Target, large ribosomal subunit protein bL17m from leotiomyceta: MSSIKHRHLGVKSSHRSALLRNLVTSLIETESIRTTWPRAKEAQRMAEKLITLGKRNNNAARQQAQAILFRPDEFLPKLFGPLRERYANRPGGYTRVLRTEPLDRDKKHRRDEREYNPGQSESAILELVDGPKDMRFALTARALVRQREREESEGAGNGMTEIMAANVRKVTRFREGGEEDLEREVRRLEREGRVRGAGRREEMEERDEEREEGRGYEDMNRNVVERTPQGYDLMRRRR

Starting design, an 80-residue minibinder: MTEDEKRIQEIVERAIYQLEYGNLDAAIDILLEAFDKGELTEEQYRELFDAAGDNPNARIRLEQLYSIQRELREAEEEAE

The predicted pose of the binder on its target:
């Protein structure tokens, strides 16, 4: 191609770089973005480099991060503050790409699925790991609740698979106090499930009955079951 | 329908109400309650995506939920 084509490629390369910088800036801002799979993978590499720079926290790293981020006065504080602290003990893998399959509301038959070509526009989510709204952490905790209930009812000693164990590691391993946080959440959910499902109405009726009959407050045991691992009920702690 | 399936559908309908009123965080918290009882079906996800419409944040959260649910389902099946 001619020298004009090289200049055209340079302009194309400049637009691609700006696109990726916008994606990474949005990722730092919202911590989850939706885009195409190829763009997600490219932006992931740039975001991983950016967070590595945040962890170095020196003047050279700030200059390089400033060259990546748009609106750096707005987002450098986040990069070198909370994100640096979040990932201090993580050697890498600060992001994750979820491959999404589009749920087409008009999907009807296999031929119709191919005709619609699902996933062609935006089919991946790029997200920062261990954020405050981390969906994997929330769902892993609930899966553990279900697993523990199954083990209690069946008496099985261990049911954790390699995939479940890997998910537990993903949400806890490099998070400061991660296993303790996960266990605390599991215990909270176990208590919430009992209280939300059955105990609130009975608790109110027991209190009224105790007043009328003169039974002491201890008959209502605010700790729902002595055998529960939490040690006290959810309503006292988790309101 | 089992009792748990009825409860999950009720939870989905509550979440749809919140999505239609733009209360995304509330909708997600409600949906997470369903996972104490079981999993959402593809039909229920279609209803949720319909309620979310073109809201990009709502679609991201629902896609996260759907994708991670599949991964965790595989983990539970292998525990057996």
């Amino acid at each position: 191609m001619s020298s004009i084509k090289h200049r055209h490629l340079g302009v194309k390369s400049s637009h691609r770089s700006a696109l990726l910088r916008n994606l990474v800036t949005s990722l730092i801002e919202t911590e989850s973005i939706r885009t195409t799979w190829p763009r997600a993978k490219e932006a992931q590499r740039m975001a991983e480099k950016l967070i590595t720079l945040g962890k170095r926290n020196n003047n050279a790293a700030r200059q390089q991060a400033q060259a990546i981020l748009f609106r750096p006065d707005e987002f450098l504080p986040k990069l070198f503050g909370p994100l640096r602290e979040r990932y201090a003990n993580r050697p890498g893998g600060y992001t994750r790409v979820l491959r999404t399959e589009p749920l087409d509301r008009d999907k009807k038959h296999r031929r119709d699925e191919r005709e619609y070509n699902p996933g062609q526009s935006e089919s991946a989510i790029l997200e920062l790991v261990d954020g405050p709204k981390d969906m994997r952490f929330a769902l892993t905790a609930r899966a553990l609740v279900r697993q523990r209930e199954r083990e209690e009812s069946e008496g099985a000693g261990n049911g954790m698979t390699e995939i479940m164990a890997a998910n537990v590691r993903k949400v806890t391993r490099f998070r400061e106090g991660g296993e303790e946080d996960l266990e605390r959440e599991v215990r909270r959910l176990e208590r919430e499930g009992r209280v939300r499902g059955a105990g609130r109405r009975e608790e109110m009726e027991e209190r009224d009955e105790e007043r009328e009959e003169g039974r002491g407050y201890e008959d209502m045991n605010r700790n729902v079951v002595e055998r529960t691992p939490q040690g006290y009920d959810l309503m006292r702690r988790r309101r | 329908m089992t009792e748990d399936e009825k409860r999950i559908q009720e939870i989905v309908e509550r979440a749809i109400y919140q999505l239609e009123y733009g209360n995304l965080d509330a909708a997600i918290d409600i949906l997470l309650e369903a996972f104490d009882k079981g999993e959402l079906t593809e039909e229920q996800y279609r209803e949720l995506f319909d309620a979310a419409g073109d809201n990009p944040n709502a679609r991201i959260r629902l896609e996260q939920l759907y994708s991670i649910q599949r991964e965790l389902r595989e983990a539970e099946e292998e525990a057996e």

All structures and effects here are computed, not measured by experiment.

## Mutant 1: L65D

If the binder acquires L65D, the predicted complex is far less stable than that of the starting design, the first baseline. L65, on binder helix 4, packs against target M135 and L139. With aspartate, no reliable pose emerges, probably because a short, charged side chain is costly to bury on this hydrophobic patch.

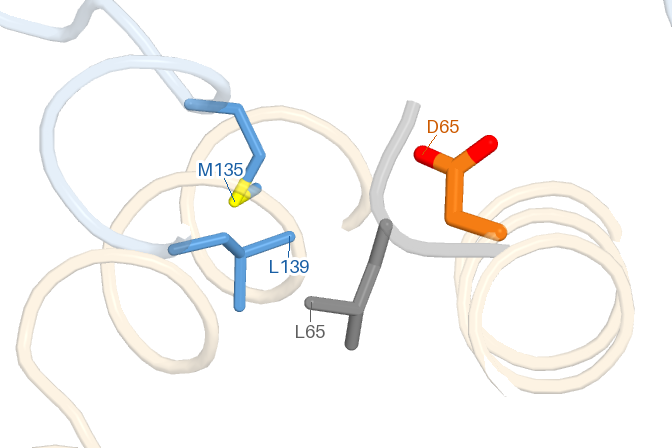
L65D overlaid on the baseline pose near target M135 and L139, with the old side chain gray, the new one orange and target residues blue. Throughout, dashed lines are the polar contacts of just the one model drawn; the text goes by what most predictions agree on, which may be fewer bonds.

## Mutant 2: L65K

Introduced into the binder, L65K sharply lowers predicted affinity. The model again cannot place the binder with confidence. Lysine has a long aliphatic stem, but still brings a charge to target M135 and L139. Since both signs of charge fare badly, the site appears to need a nonpolar residue.

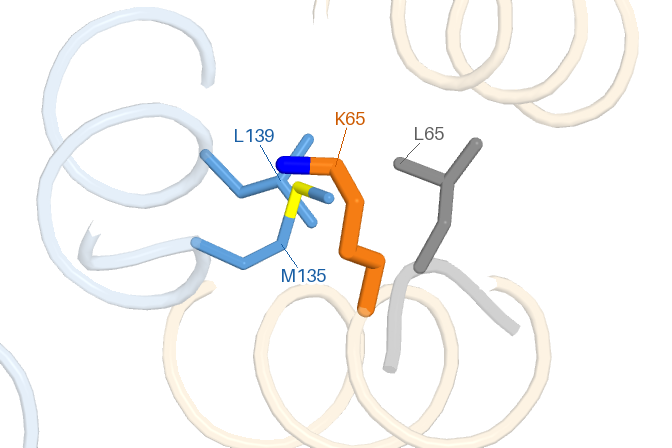
L65K overlaid on the baseline pose beside target M135 and L139.

## Mutant 3: A79D

The modelled interaction suffers greatly with A79D. A79, at the end of helix 4, only grazes target T161, yet the mutant has no dependable pose. So marginal a contact does not explain the loss.

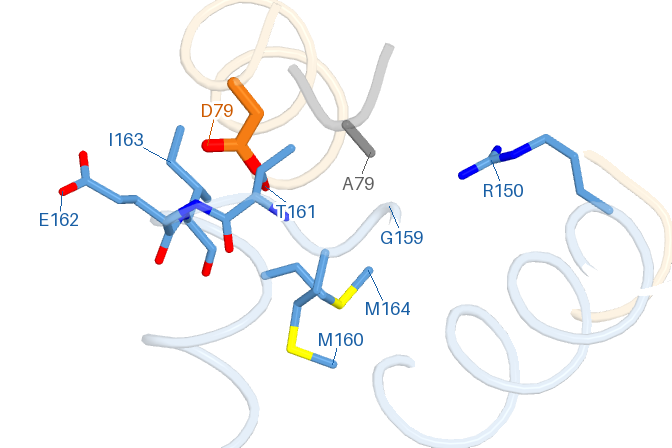
A79D overlaid on the baseline pose near target R150 and G159 through M164.

## Mutant 4: G53L

For G53L, predicted binding is weaker than the baseline's. G53 sits in a binder loop with no lasting target contact. Leucine packs against target E48 and K49 and forms a backbone hydrogen bond with K49, but in a different pose. The loop may depend on glycine's flexibility, and the new contacts do not compensate. The starting design remains the baseline.

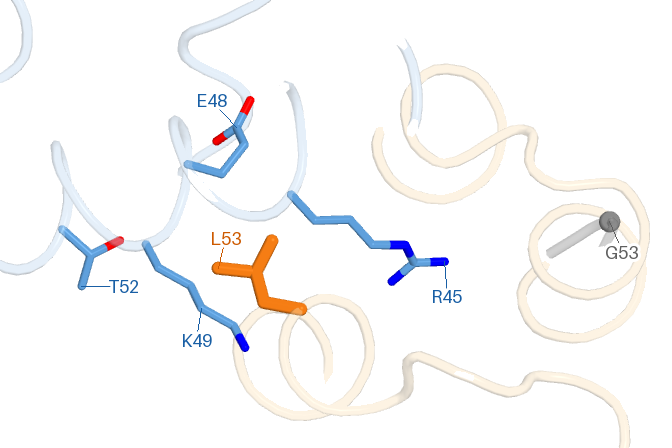
G53L near target R45, E48, K49 and T52, with the old binder overlaid on the new pose.

## Mutant 5: L32T+E33D+A75Y

With L32T+E33D+A75Y, the complex is expected to be much less stable. In the baseline, L32 on helix 2 rests against target A138, L139 and R142, E33 brushes R142, and A75 on helix 4 meets target I163. The mutant yields no trustworthy pose. Threonine may cover the hydrophobic surface poorly, or tyrosine may crowd I163, but the effects cannot be separated.

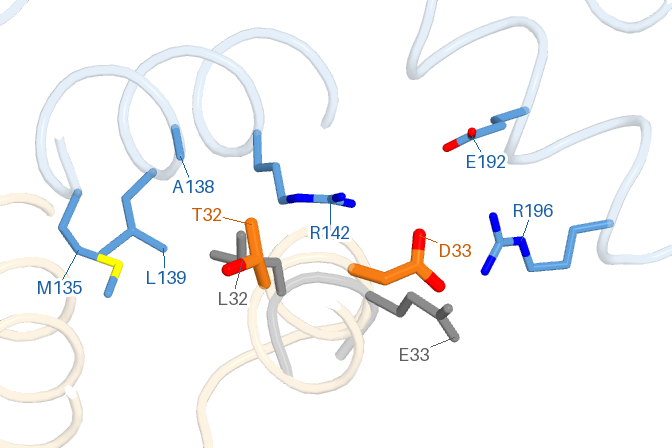
L32T and E33D overlaid on the baseline pose near target M135, A138, L139 and R142.

## Mutant 6: E39F+L65F+E80Q

E39F+L65F+E80Q improves predicted affinity. F65 keeps leucine's contacts with target M135 and L139, offering a larger nonpolar surface. Loop positions 39 and 80, previously without steady contacts, now lightly touch target R146 and R150, respectively. Elsewhere, binder F35 and L72 reach target A143, and binder E71 gains a salt bridge to target K170.

Fuller hydrophobic packing is a plausible cause, though no single mutation can be credited. All three enter the baseline.

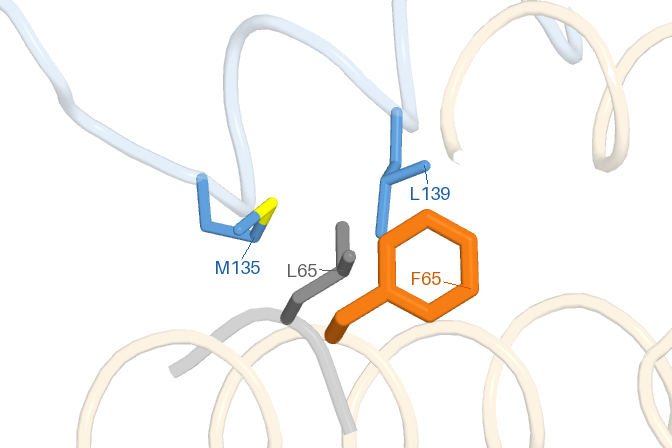
L65F beside target M135 and L139.

## Mutant 7: D29E

The computed interaction benefits greatly from D29E. Neither side chain at this helix 2 position keeps a steady target contact. Elsewhere, binder S67 now packs against target L98, while the bridge from binder E71 to target K170 disappears. These changes do not explain so large a gain. Glutamate favors helices more than aspartate does, so the effect may be indirect. E29 is carried forward.

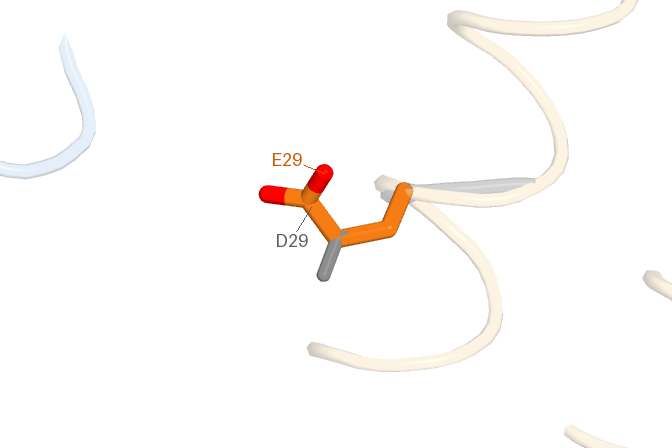
D29E with the old binder overlaid on the new pose and no target residue close enough to draw.

## Mutant 8: E63Q

Binding of the E63Q mutant is predicted to be far weaker than the baseline's. E63, on helix 4, lies against target R34 and forms a salt bridge with it. Glutamine, similar in size but neutral, meets target T100 instead. The pose shifts, and binder S67 leaves target L98. The charge pair apparently helps hold the helix in place, and E63 stays.

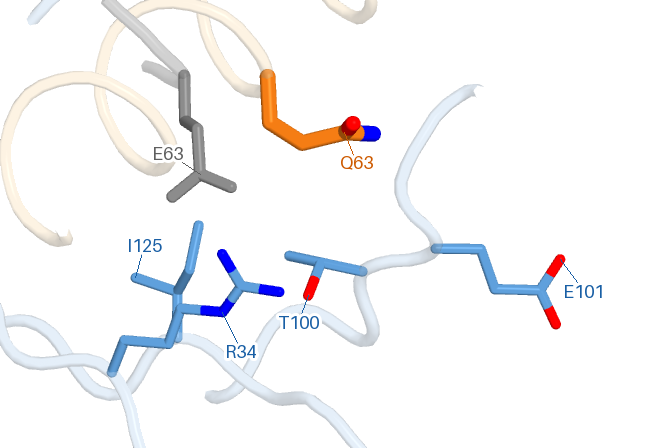
E63Q among target R34, T100, E101 and I125.

## Mutant 9: N57M

Once the binder carries N57M, the modelled complex is more stable. N57, early in helix 4, makes only glancing contact with target T30, whereas methionine packs against it. The longer, nonpolar side chain probably makes better use of the threonine's methyl group. M57 joins the baseline.

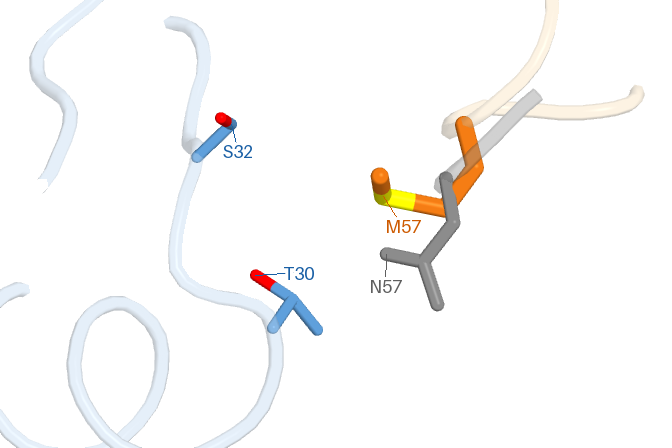
N57M beside target T30 and S32.

## Mutant 10: I60R

I60R severely compromises predicted affinity. I60, on helix 4, nestles against target strand residues S32, I33, R34 and I125. Arginine merely skims target L98 and I125, and the pose shifts. Binder M57 and E63 lose their packing on target T30 and R34, and binder Q64 loses its hydrogen bond to target S32. A long, positive side chain likely fits poorly in this compact site beside another arginine. I60 is retained.

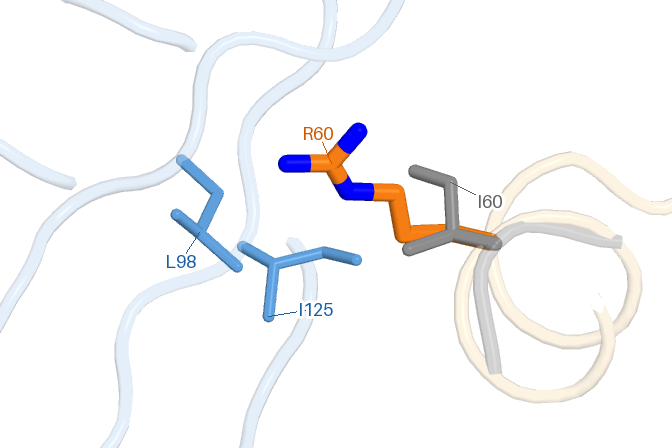
I60R near target L98 and I125, with the old binder overlaid on the new pose.

## Mutant 11: E29D+E63S+Q64E

The predicted interaction suffers heavily with E29D+E63S+Q64E. S63 touches target T100 and lacks the bridge to R34. Q64, on helix 4, hydrogen-bonds to target S32 and E127 and packs against L98, I125 and M135, but E64 keeps only M135. Glutamate lacks the amide's hydrogen-bond donor and may repel E127.

The binder adopts a different pose, in which D29 forms salt bridges with target R146 and R200, without rescuing it. Both D29 and a neutral residue 63 have already scored below glutamate, so Q64E's share is unknown. The baseline stands.

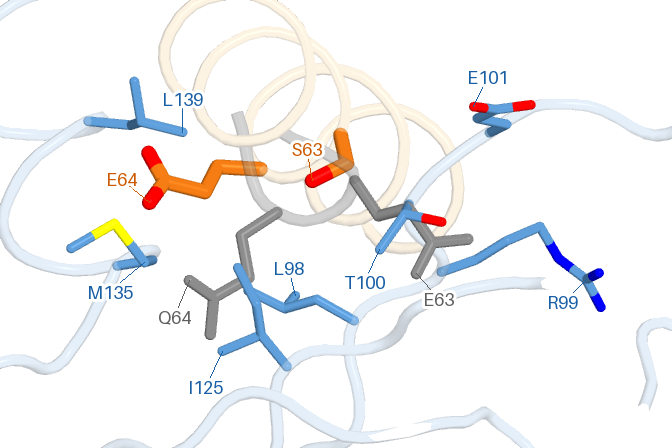
Q64E and E63S near target L98, T100, I125 and M135.

## Mutant 12: L32M+R61W+E74F

For L32M+R61W+E74F, computed binding falls far below the baseline's, and no pose is convincing. In the baseline, L32 covers target A138, L139 and R142. On helix 4, R61 lies against target K133 and hydrogen-bonds to its backbone, while E74 rests on target I163. Tryptophan may be unable to reproduce that hydrogen bond, and either aromatic ring could crowd the interface, but the cause is unresolved.

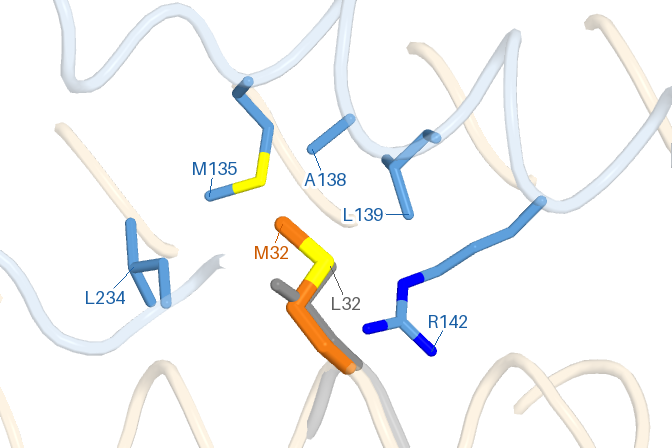
L32M overlaid on the baseline pose near target M135, A138, L139 and R142.

## Mutant 13: E33K+F35N+F49I

Given E33K+F35N+F49I, the complex is predicted to be less stable. F35, on helix 2, packs against target L139, R142 and A143. Asparagine keeps L139 and the backbone hydrogen bond to R146, but loses the rest. K33, like E33, only brushes target R142, and I49 on helix 3 preserves the contact with target L103.

Elsewhere, binder R59 approaches the like-charged target R34, and binder E76 stops packing on target R146. Losing the ring at 35 or adding positive charge near R142 could each contribute. None of these mutations is kept.

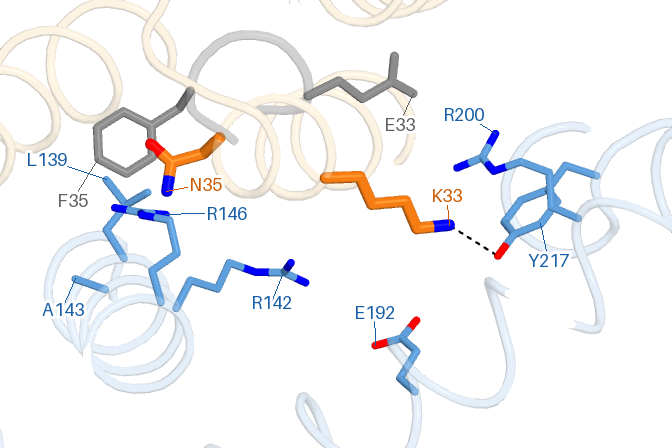
F35N and E33K near target L139, R142, A143 and R146.

## Mutant 14: G38D

G38D reduces predicted affinity. Both glycine and aspartate at this loop position lightly touch target R146, with no salt bridge gained, and binder E76 loses its packing on R146. The turn after helix 2 may need a backbone shape that glycine adopts more easily. G38 remains.

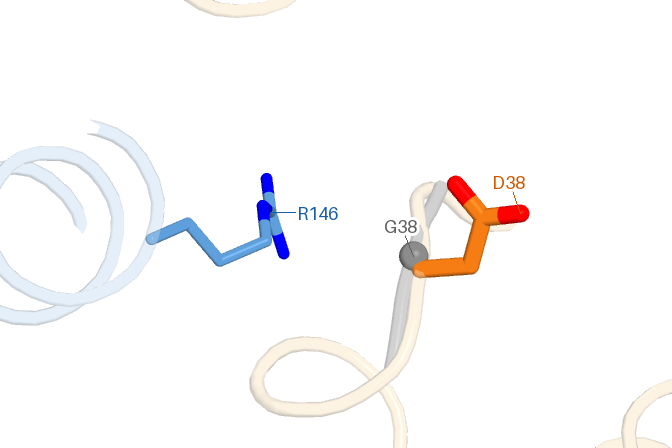
G38D beside target R146, with the old binder overlaid on the new pose.

## Mutant 15: E33L+F65M+E71Y

The modelled interaction deteriorates sharply with E33L+F65M+E71Y. L33 still only grazes target R142. M65 keeps target M135 but loses L139. E71, on helix 4, forms a salt bridge with target R136 and a hydrogen bond with N167. Tyrosine trades these for packing on target I163 and N167 and a hydrogen bond to the I163 backbone.

Binder Y66 gains contact with target L103, but binder F35, S67 and L72 lose target A143, L98 and N167, respectively, and binder R59 nears target R34. Thinner packing and the missing charge pair may both matter. The baseline is unchanged.

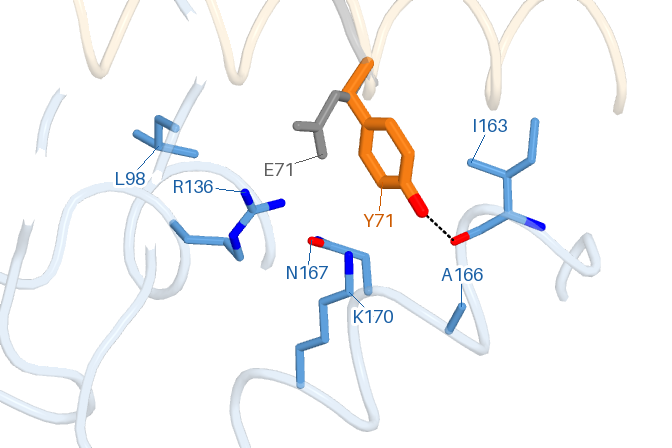
E71Y among target L98, R136, I163, N167 and K170.

## Final design

The best design is mutant 9, which carries D29E+E39F+N57M+L65F+E80Q. It has a confidently modelled interface and is predicted to bind far better than the starting design.

Final sequence: MTEDEKRIQEIVERAIYQLEYGNLDAAIEILLEAFDKGFLTEEQYRELFDAAGDNPMARIRLEQFYSIQRELREAEEEAQ

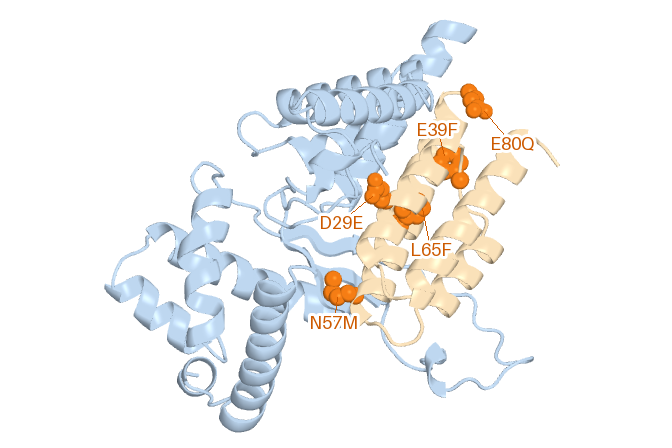
The final complex, with the target pale blue, the binder pale orange and side chains that differ from the start as orange spheres.

## What the target wants

The predictions favor nonpolar coverage of the target helix bearing M135, L139 and A143, supplied by binder L32, F35, F65, I68 and L72. Position 65 accommodates leucine or phenylalanine, the latter in the best design. Against the target's strands, they favor compact, hydrophobic I60 and the hydrogen-bonding amide of Q64, with methionine at 57 reaching target T30.

Around this core, acidic binder residues meet basic target residues. E63 with R34 is the best-supported pair. D25 with K133, D36 with R142, D50 with R105, E71 with R136 and E76 with R146 also appear, though none is tested alone. Glutamate is preferred at binder position 29, despite making no steady contact.

The predictions disfavor charge at binder position 65, arginine at 60, neutralizing E63 and aspartate at 79, as well as G38D and G53L in the loops. New contacts do not pay off in these mutants when they come with a displaced pose.